Target, a SnoaL-like protein from Flavobacteriaceae: MKTLKTTILSAITLLFFSTTTQAQSEVTLDFPNADAALKLAQQYVQGWKDMDVSKLQKNLADKAMIYGLGAGNDSLNVAQHKDFLKESMKTYTYELTSELYLPVKVTNNWNEGEWVLCWGLNTITHKETGKKSPVRYHTAILTENGKEIVGVYYYYDTGDVMRSQGFTITPPGK

Starting design, a 73-residue minibinder: EYLSLSDKITPKELEEIYEEYGDMVMRYYEDNLDDRQIEFFLIILKAMEQKIDELREEVGDDDYVPVREAVSR

In silico complex, binder last:
């Protein structure tokens, strides 16, 4: 545990210094749009809690992109995101709990922007079988001007979800 | 019975999430992260470290703070 933390921080810090200027802070937690960005993220997550496609779509900018939903849904535009949600909600329900939000502003970096980092537990239930799959997730939400979501980046293990629901995982492209 | 939602967190709990996130980054790094994704994860880890340090200046490791106050400053 300490060894992994130290190794990650050491390796990551060296790489980070190799790609950025030494003089500038690249992360700011107390930035003017922080509260507005947080609200956008909370409203998006509330859409999942309510299983409400309209709420999930409401604050997405027309140009928004959604990444990391897996199973051929690695990159979705707003219309594709809407279709994914409608289809997924036919089979599964979602119960999100233990949310933690962290607004951050990134500067001097090709990932620059006003982000809200979200962690939590998503308990996914198959409607027909009733089988529950608790999945810890991380989602990074990119906001713009405190008014719109322009990117949503999902990180969760879709293989663990499929195995807990009784599916067999086959490697892709074979 | 029901999943309790906590709107409070300790600095120790936030550090545990940081370590779990770091483990996830290492798995992704070994497999197929590009430079942009690695740099983004570095930024996330740095932001969490800064928040942990801020909280530890204000409270003890086992003292709860409201999550909303911890992030909306």
């Amino acid at each position: 545990m300490k060894t992994l933390k130290t190794t990650i921080l050491s390796a990551i810090t060296l790489l980070f210094f190799s790609t950025t200027t030494q003089a500038q802070s690249e992360v700011t937690l107390d930035f003017p749009n922080a509260d507005a960005a947080l609200k956008l993220a909370q409203q998006y997550v509330q859409g999942w809690k309510d299983m409400d496609v309209s709420k999930l779509q409401k604050n997405l900018a027309d140009k928004a992109m959604i990444y990391g939903l897996g199973a051929g849904n690695d990159s979705l535009n707003v219309a594709q995101h809407k279709d994914f949600l409608k289809e997924s909600m036919k089979t599964y329900t979602y119960e999100l709990t233990s949310e933690l939000y962290l607004p951050v502003k990134v500067t001097n970096n090709w990932n620059e922007g006003e982000w809200v980092l979200c962690w939590g537990l998503n308990t996914i239930t198959h409607k027909e079988t009733g089988k529950k799959s608790p999945v810890r997730y991380h989602t990074a939400i990119l906001t713009e001007n405190g008014k719109e979501i322009v990117g949503v980046y999902y990180y969760y293990d879709t293989g663990d979800v499929m195995r807990s629901q009784g599916f067999t995982i086959t490697p892709p492209g074979k | 019975e029901y999943l309790s939602l906590s709107d409070k967190i300790t600095p120790k709990e936030l550090e545990e999430i940081y370590e779990e996130y770091g483990d996830m980054v290492m798995r992704y790094y070994e497999d197929n992260l590009d430079d942009r994704q690695i740099e983004f994860f570095l930024i996330i880890l740095k932001a969490m470290e800064q928040k942990i340090d801020e909280l530890r200046e204000e409270v003890g490791d086992d003292d709860y703070v409201p999550v909303r106050e911890a992030v909306s400053r």

The site lies largely on the target's β-strands, which present residues such as V27, L100, L117, W119, R136 and Y155. It also takes in the loop from N109 to N111, the stretch from D157 to G159 and a helix near the target's N-terminus. The binder meets it chiefly through helices 1 and 2. All structures and binding changes below come from a model's prediction for each variant, and none is measured. Mutations are always in the binder, and each design is built on and compared with the running best.

Design 1 introduces L5N and I44V into the starting sequence. L5, in a loop, only grazes target E99, while I44 in helix 2 rests on target L117. Computed binding goes up, and both mutations are carried forward. N5 has no lasting contact, but V44 reaches target W119 as well as L117 in a shifted pose. The smaller side chain may let the helix settle against the sheet, although the gain cannot be assigned to either mutation alone.

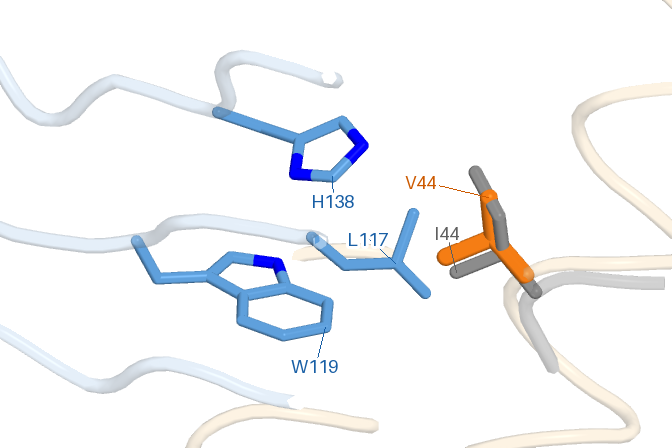
I44V with target L117, W119 and H138; close-ups show the old side chain in gray, the new one in orange and target residues in blue. These views use one predicted model apiece and draw its polar contacts as dashes; the text follows the consensus of the predictions, so the two can differ.

Design 2 carries Q50M, at a helix 2 position that lies against target L29. Computed binding is essentially unchanged, and the mutation is not kept. The pose shifts and methionine touches target V27 in addition to L29, but this extra nonpolar contact brings no evident benefit.

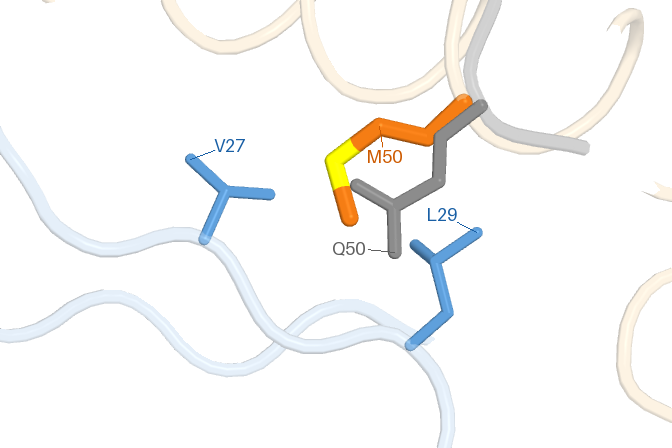
Q50M beside target V27 and L29.

In design 3, K46L replaces a helix 2 lysine that leans on target V27. The variant is inferior by the score and is discarded. Leucine still meets V27, but the binder moves, gaining a contact between its Y21 and target W119 while losing those of its L3 with target L100 and its M26 with target I12. The cost may lie in this repositioning, since the local contact does not explain it.

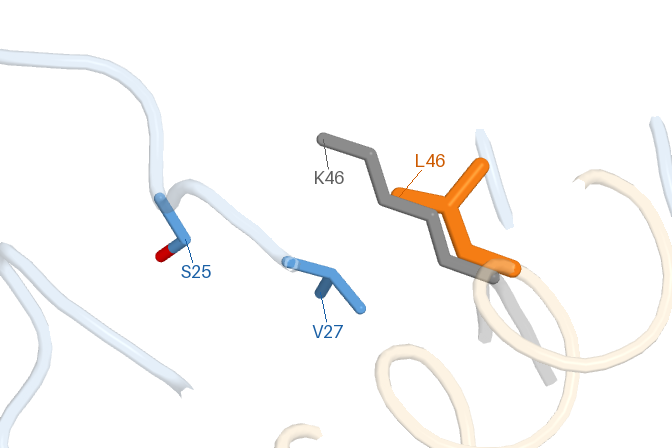
K46L with target S25 and V27.

Design 4 combines E20S and Q50K. E20 in helix 1 forms a salt bridge with target R136, and Q50 contacts target L29. Computed binding stays about level, so neither is retained. S20 has no steady partner, whereas K50 keeps L29 and hydrogen-bonds to the backbone of target V27. The salt bridge may be dispensable, or the new bond may offset its loss.

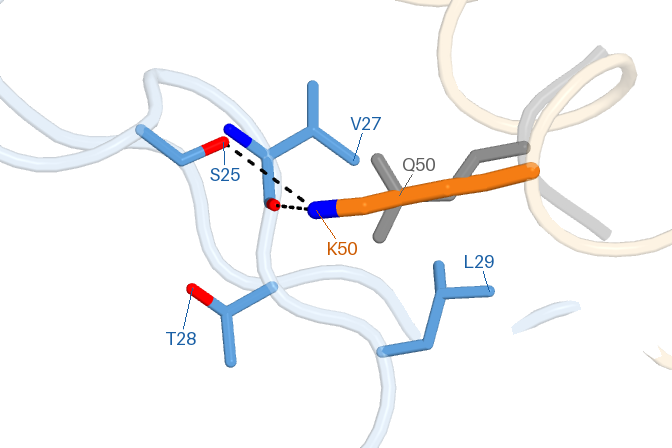
Q50K with target S25, V27, T28 and L29.

Design 5 makes the single mutation E39D in helix 2, where the glutamate currently sits against target F16. The result is comparable by the score, and E39 remains. In an altered pose, the shorter aspartate only brushes target N109, W110 and N111, suggesting that the F16 contact contributes little.

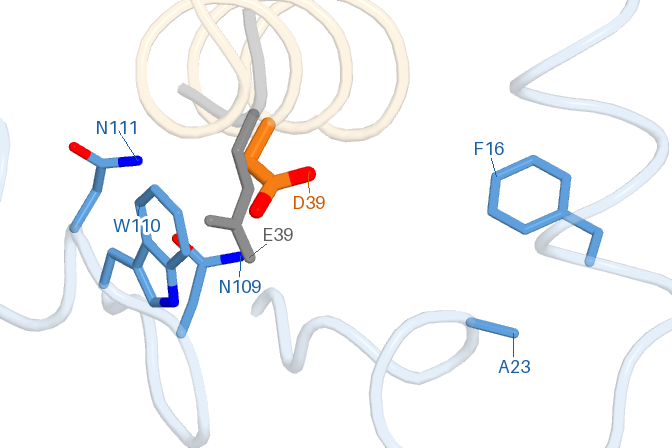
E39D among target F16, A23, N109, W110 and N111.

Design 6 pairs I17L in helix 1 with D35N in helix 2. The original residues make only marginal contact with target L100 and W110, respectively. Computed binding hardly moves, and the running best stands. L17 now lies on target W119 and N35 on W110, while binder L3 leaves target L100. These conservative exchanges seem to redistribute contacts without net gain.

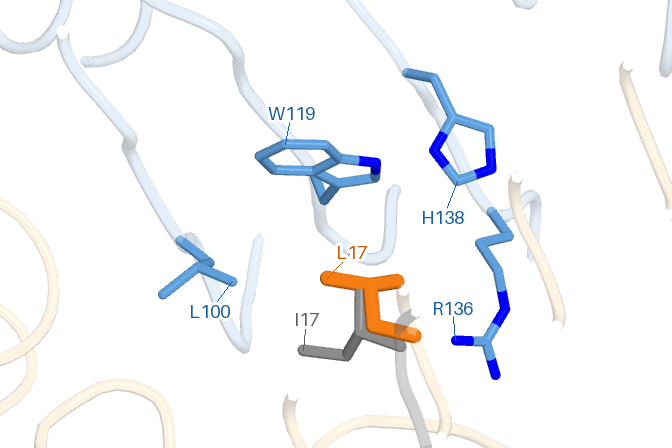
I17L with target L100, W119, R136 and H138.

Design 7 tests I38Y together with E39D. Both sit in helix 2 by target F16, which I38 skims and E39 contacts more fully. There is no clear change in computed binding, and the pair is set aside. D39 touches and hydrogen-bonds to target W110, but the large Y38 ring finds no stable partner. The binder also shifts away from target I12, which may cancel any benefit.

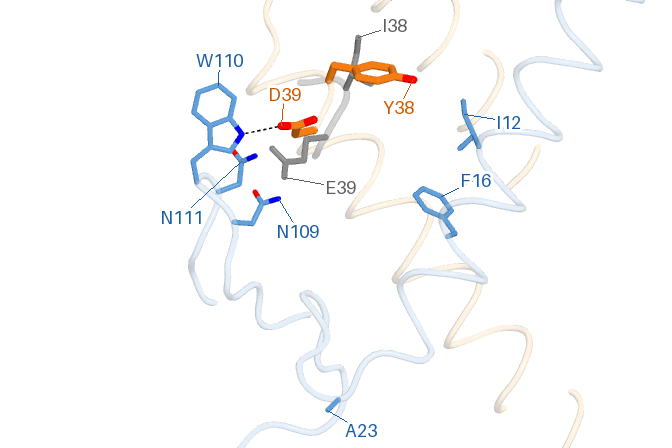
I38Y and E39D with target I12, F16, A23, N109, W110 and N111.

Design 8 introduces K51M in helix 2, where the lysine lies against target L29 and L102. Computed binding goes down sharply, and the mutation is rejected. The model cannot place this variant reliably, so no new contacts can be described. Methionine might seem well suited to two leucines, but lysine offers both a nonpolar stem and a charged tip that can stay in water, and that combination may matter here.

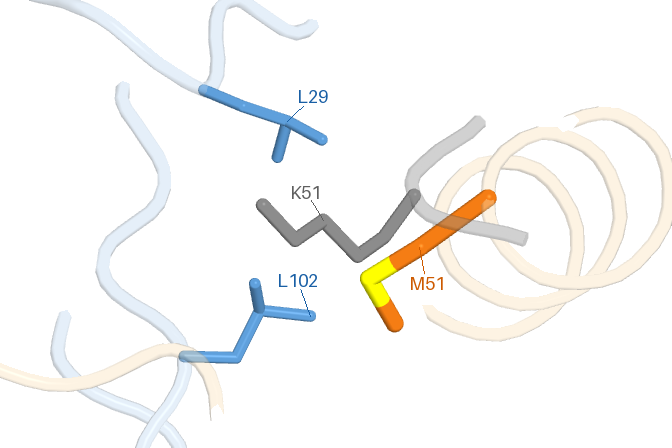
K51M next to target L29 and L102.

In design 9, M48E changes a helix 2 methionine that rests on target W119. This variant is superior by the score and becomes the running best. Glutamate still lies against W119, presumably through its methylene groups. The pose shifts so that binder Y18 and Y21 also reach W119 and binder L14 meets target L100, while some contacts, including binder V44 with W119, are lost. The gain plausibly comes from better seating of helix 1, as no salt bridge to E48 appears.

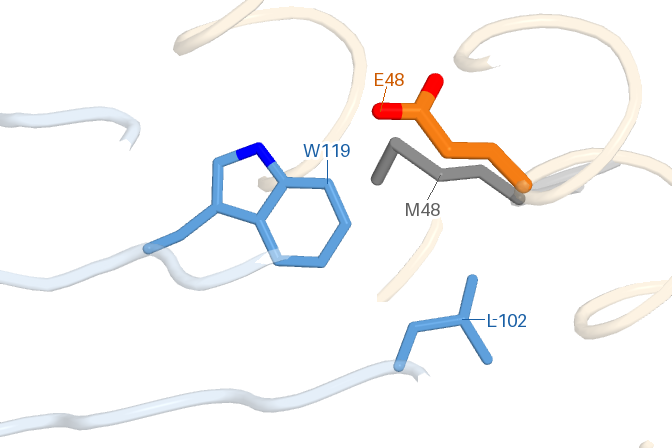
M48E with target L102 and W119.

Design 10 carries I43N and L45F, both in helix 2. I43 is nestled among target E26, V27, V106 and N109, whereas L45 has no consistent target contact. The design is far inferior by the score and is dropped. No dependable pose emerges. Putting a polar amide against two valines is a likely cause, although the bulkier F45 could also disturb the binder's own packing.

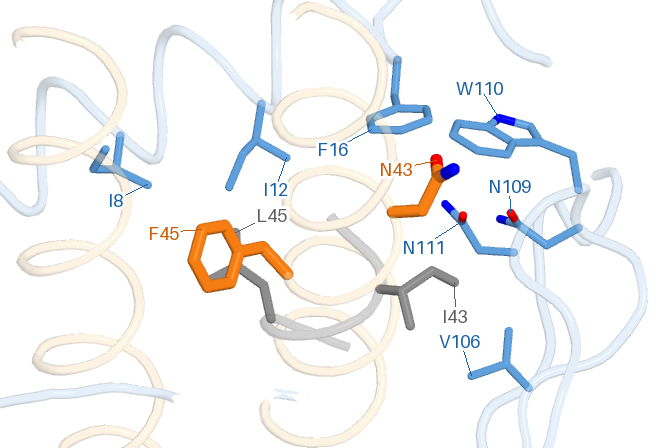
I43N and L45F with target I8, I12, F16, V106, N109, W110 and N111.

Design 11 joins Y21F to E39D. Y21 in helix 1 contacts target W119, G120, R136 and Y137 and hydrogen-bonds to the G120 backbone, while E39 now touches target W110. Computed binding holds roughly steady, and neither mutation is adopted. F21 keeps the same neighbors without the hydrogen bond, and D39 gains a bond to W110. Since E39D made little difference earlier, the ring at position 21 probably matters more than its hydroxyl.

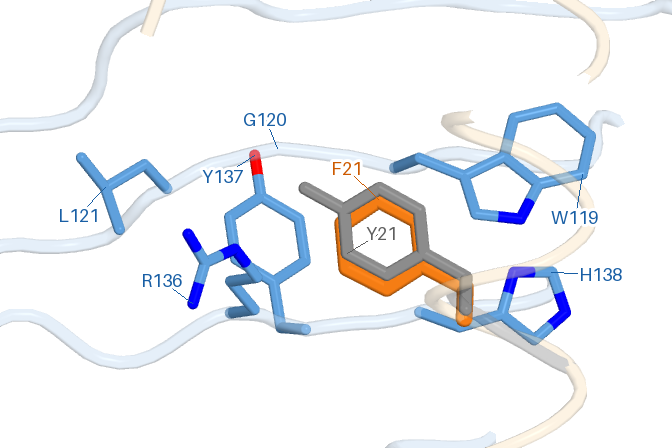
Y21F with target W119, G120, L121, R136, Y137 and H138.

Design 12 mutates the same tyrosine, with its contacts from target W119 to Y137, as Y21R. Computed binding goes down, so tyrosine stays. Arginine retains only W119, and a new contact between binder V25 and target Y155 does not compensate. A flexible cation probably fills this spot less well than either aromatic ring, and it may be repelled by target R136.

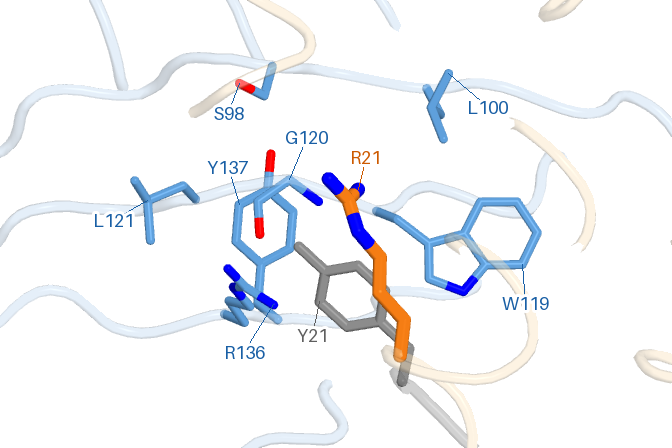
Y21R with target S98, L100, W119, G120, L121, R136 and Y137.

Design 13 combines K51Y, at the lysine touching target L29 and L102, with V67W, at a helix 3 valine touching target L100. Computed binding goes down steeply, and both are discarded. The binder's placement becomes uncertain. Either large ring could crowd the interface, though losing K51 may be enough, given the result with K51M.

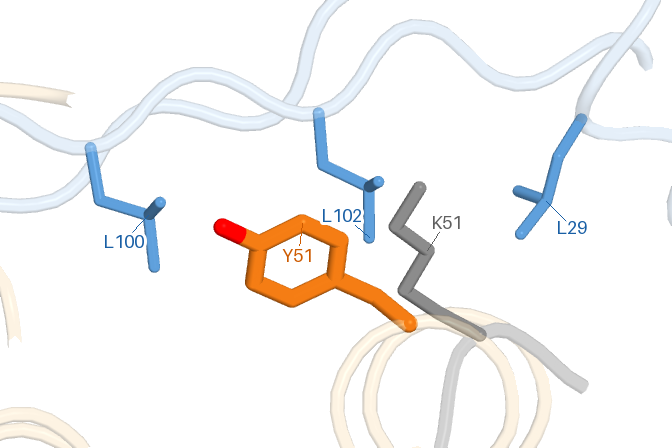
K51Y with target L29, L100 and L102.

Design 14 makes the mutation E48S, at the glutamate lying on target W119. It is markedly inferior by the score, and E48 is kept. Serine scarcely reaches target L102 or W119. Elsewhere, binder Y21 loses target G120 and Y137, and binder Y29 loses its hydrogen bond to the backbone of target Y156. As both methionine and glutamate span the gap to W119, side-chain length at position 48 appears to help hold helix 1 in place.

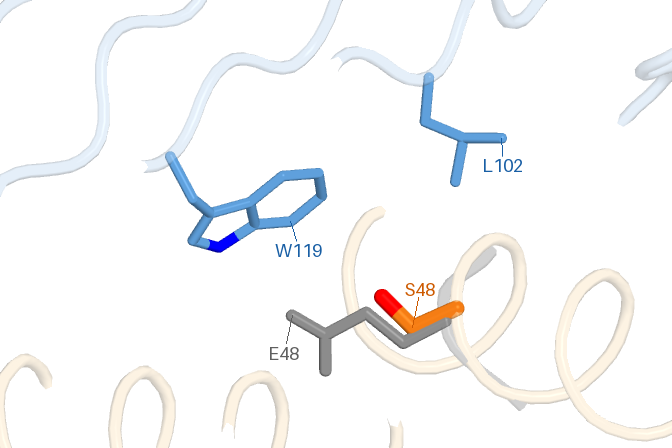
E48S with target L102 and W119.

Design 15 contains E20Q and F40G. E20 is salt-bridged to target R136, and F40 in helix 2 sits among target N111, W115, L117 and A140. Computed binding goes down by a wide margin, and the pair is not carried forward. The prediction yields no trustworthy pose. Glycine would empty a largely hydrophobic pocket and loosen the helix. It is the likelier cause, because design 4 tolerated losing the salt bridge, but the two mutations are not tested separately.

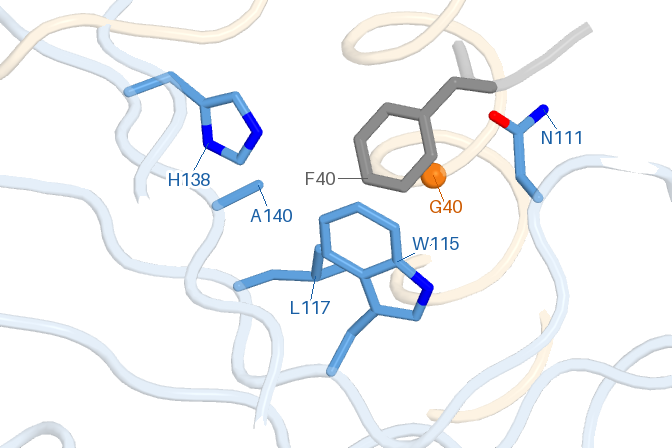
F40G overlaid on the earlier design's pose, with target N111, W115, L117, H138 and A140.

In design 16, Y28N replaces a helix 1 tyrosine that lies against target D157. Computed binding goes up, and this becomes the running best. N28 keeps that contact and hydrogen-bonds to target D157 and T158 and to the backbone of T158 and G159. Binder R27 gains a salt bridge with D157, and binder M24 now touches target Y156 and D157. The compact amide probably suits this polar stretch better than a ring and lets its neighbors approach.

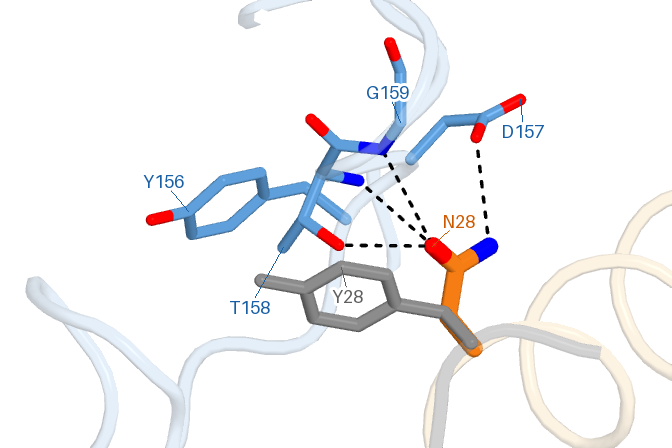
Y28N with target Y156, D157, T158 and G159.

The best design overall is design 16, which carries L5N, Y28N, I44V and M48E. It is far superior to the start by the score, and its interface is predicted with confidence.

Final sequence: EYLSNSDKITPKELEEIYEEYGDMVMRNYEDNLDDRQIEFFLIVLKAEEQKIDELREEVGDDDYVPVREAVSR

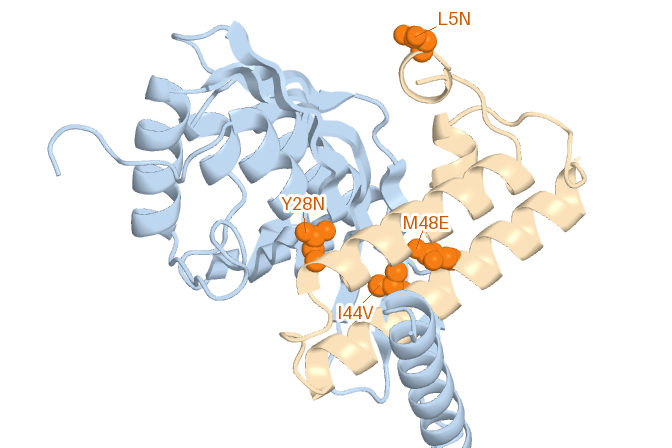
The final complex, with the target in pale blue, the binder in pale orange and side chains that differ from the start as orange spheres.

For this target, the predictions favor a nonpolar core on the sheet with well-placed polar groups at its edge. On binder helix 1, they favor an aromatic ring at position 21, between target W119 and R136, and a small hydrogen-bonding amide at 28, facing target D157 to G159. On helix 2, they favor a long side chain at 48 against target W119, with glutamate the best of those tried, and lysine at 51 beside target L29 and L102. F40 in the pocket by target W115, I43 against target V27 and V106, and V44 on target L117 appear to supply the hydrophobic core, though that evidence comes from paired mutations. Binder positions 17, 35, 38, 39 and 50 look tolerant of the changes tried.

The predictions argue against arginine at binder position 21, serine at 48, and exchanging K46 or K51 for a nonpolar residue. Less directly, they argue against removing the ring at 40 or making 43 polar.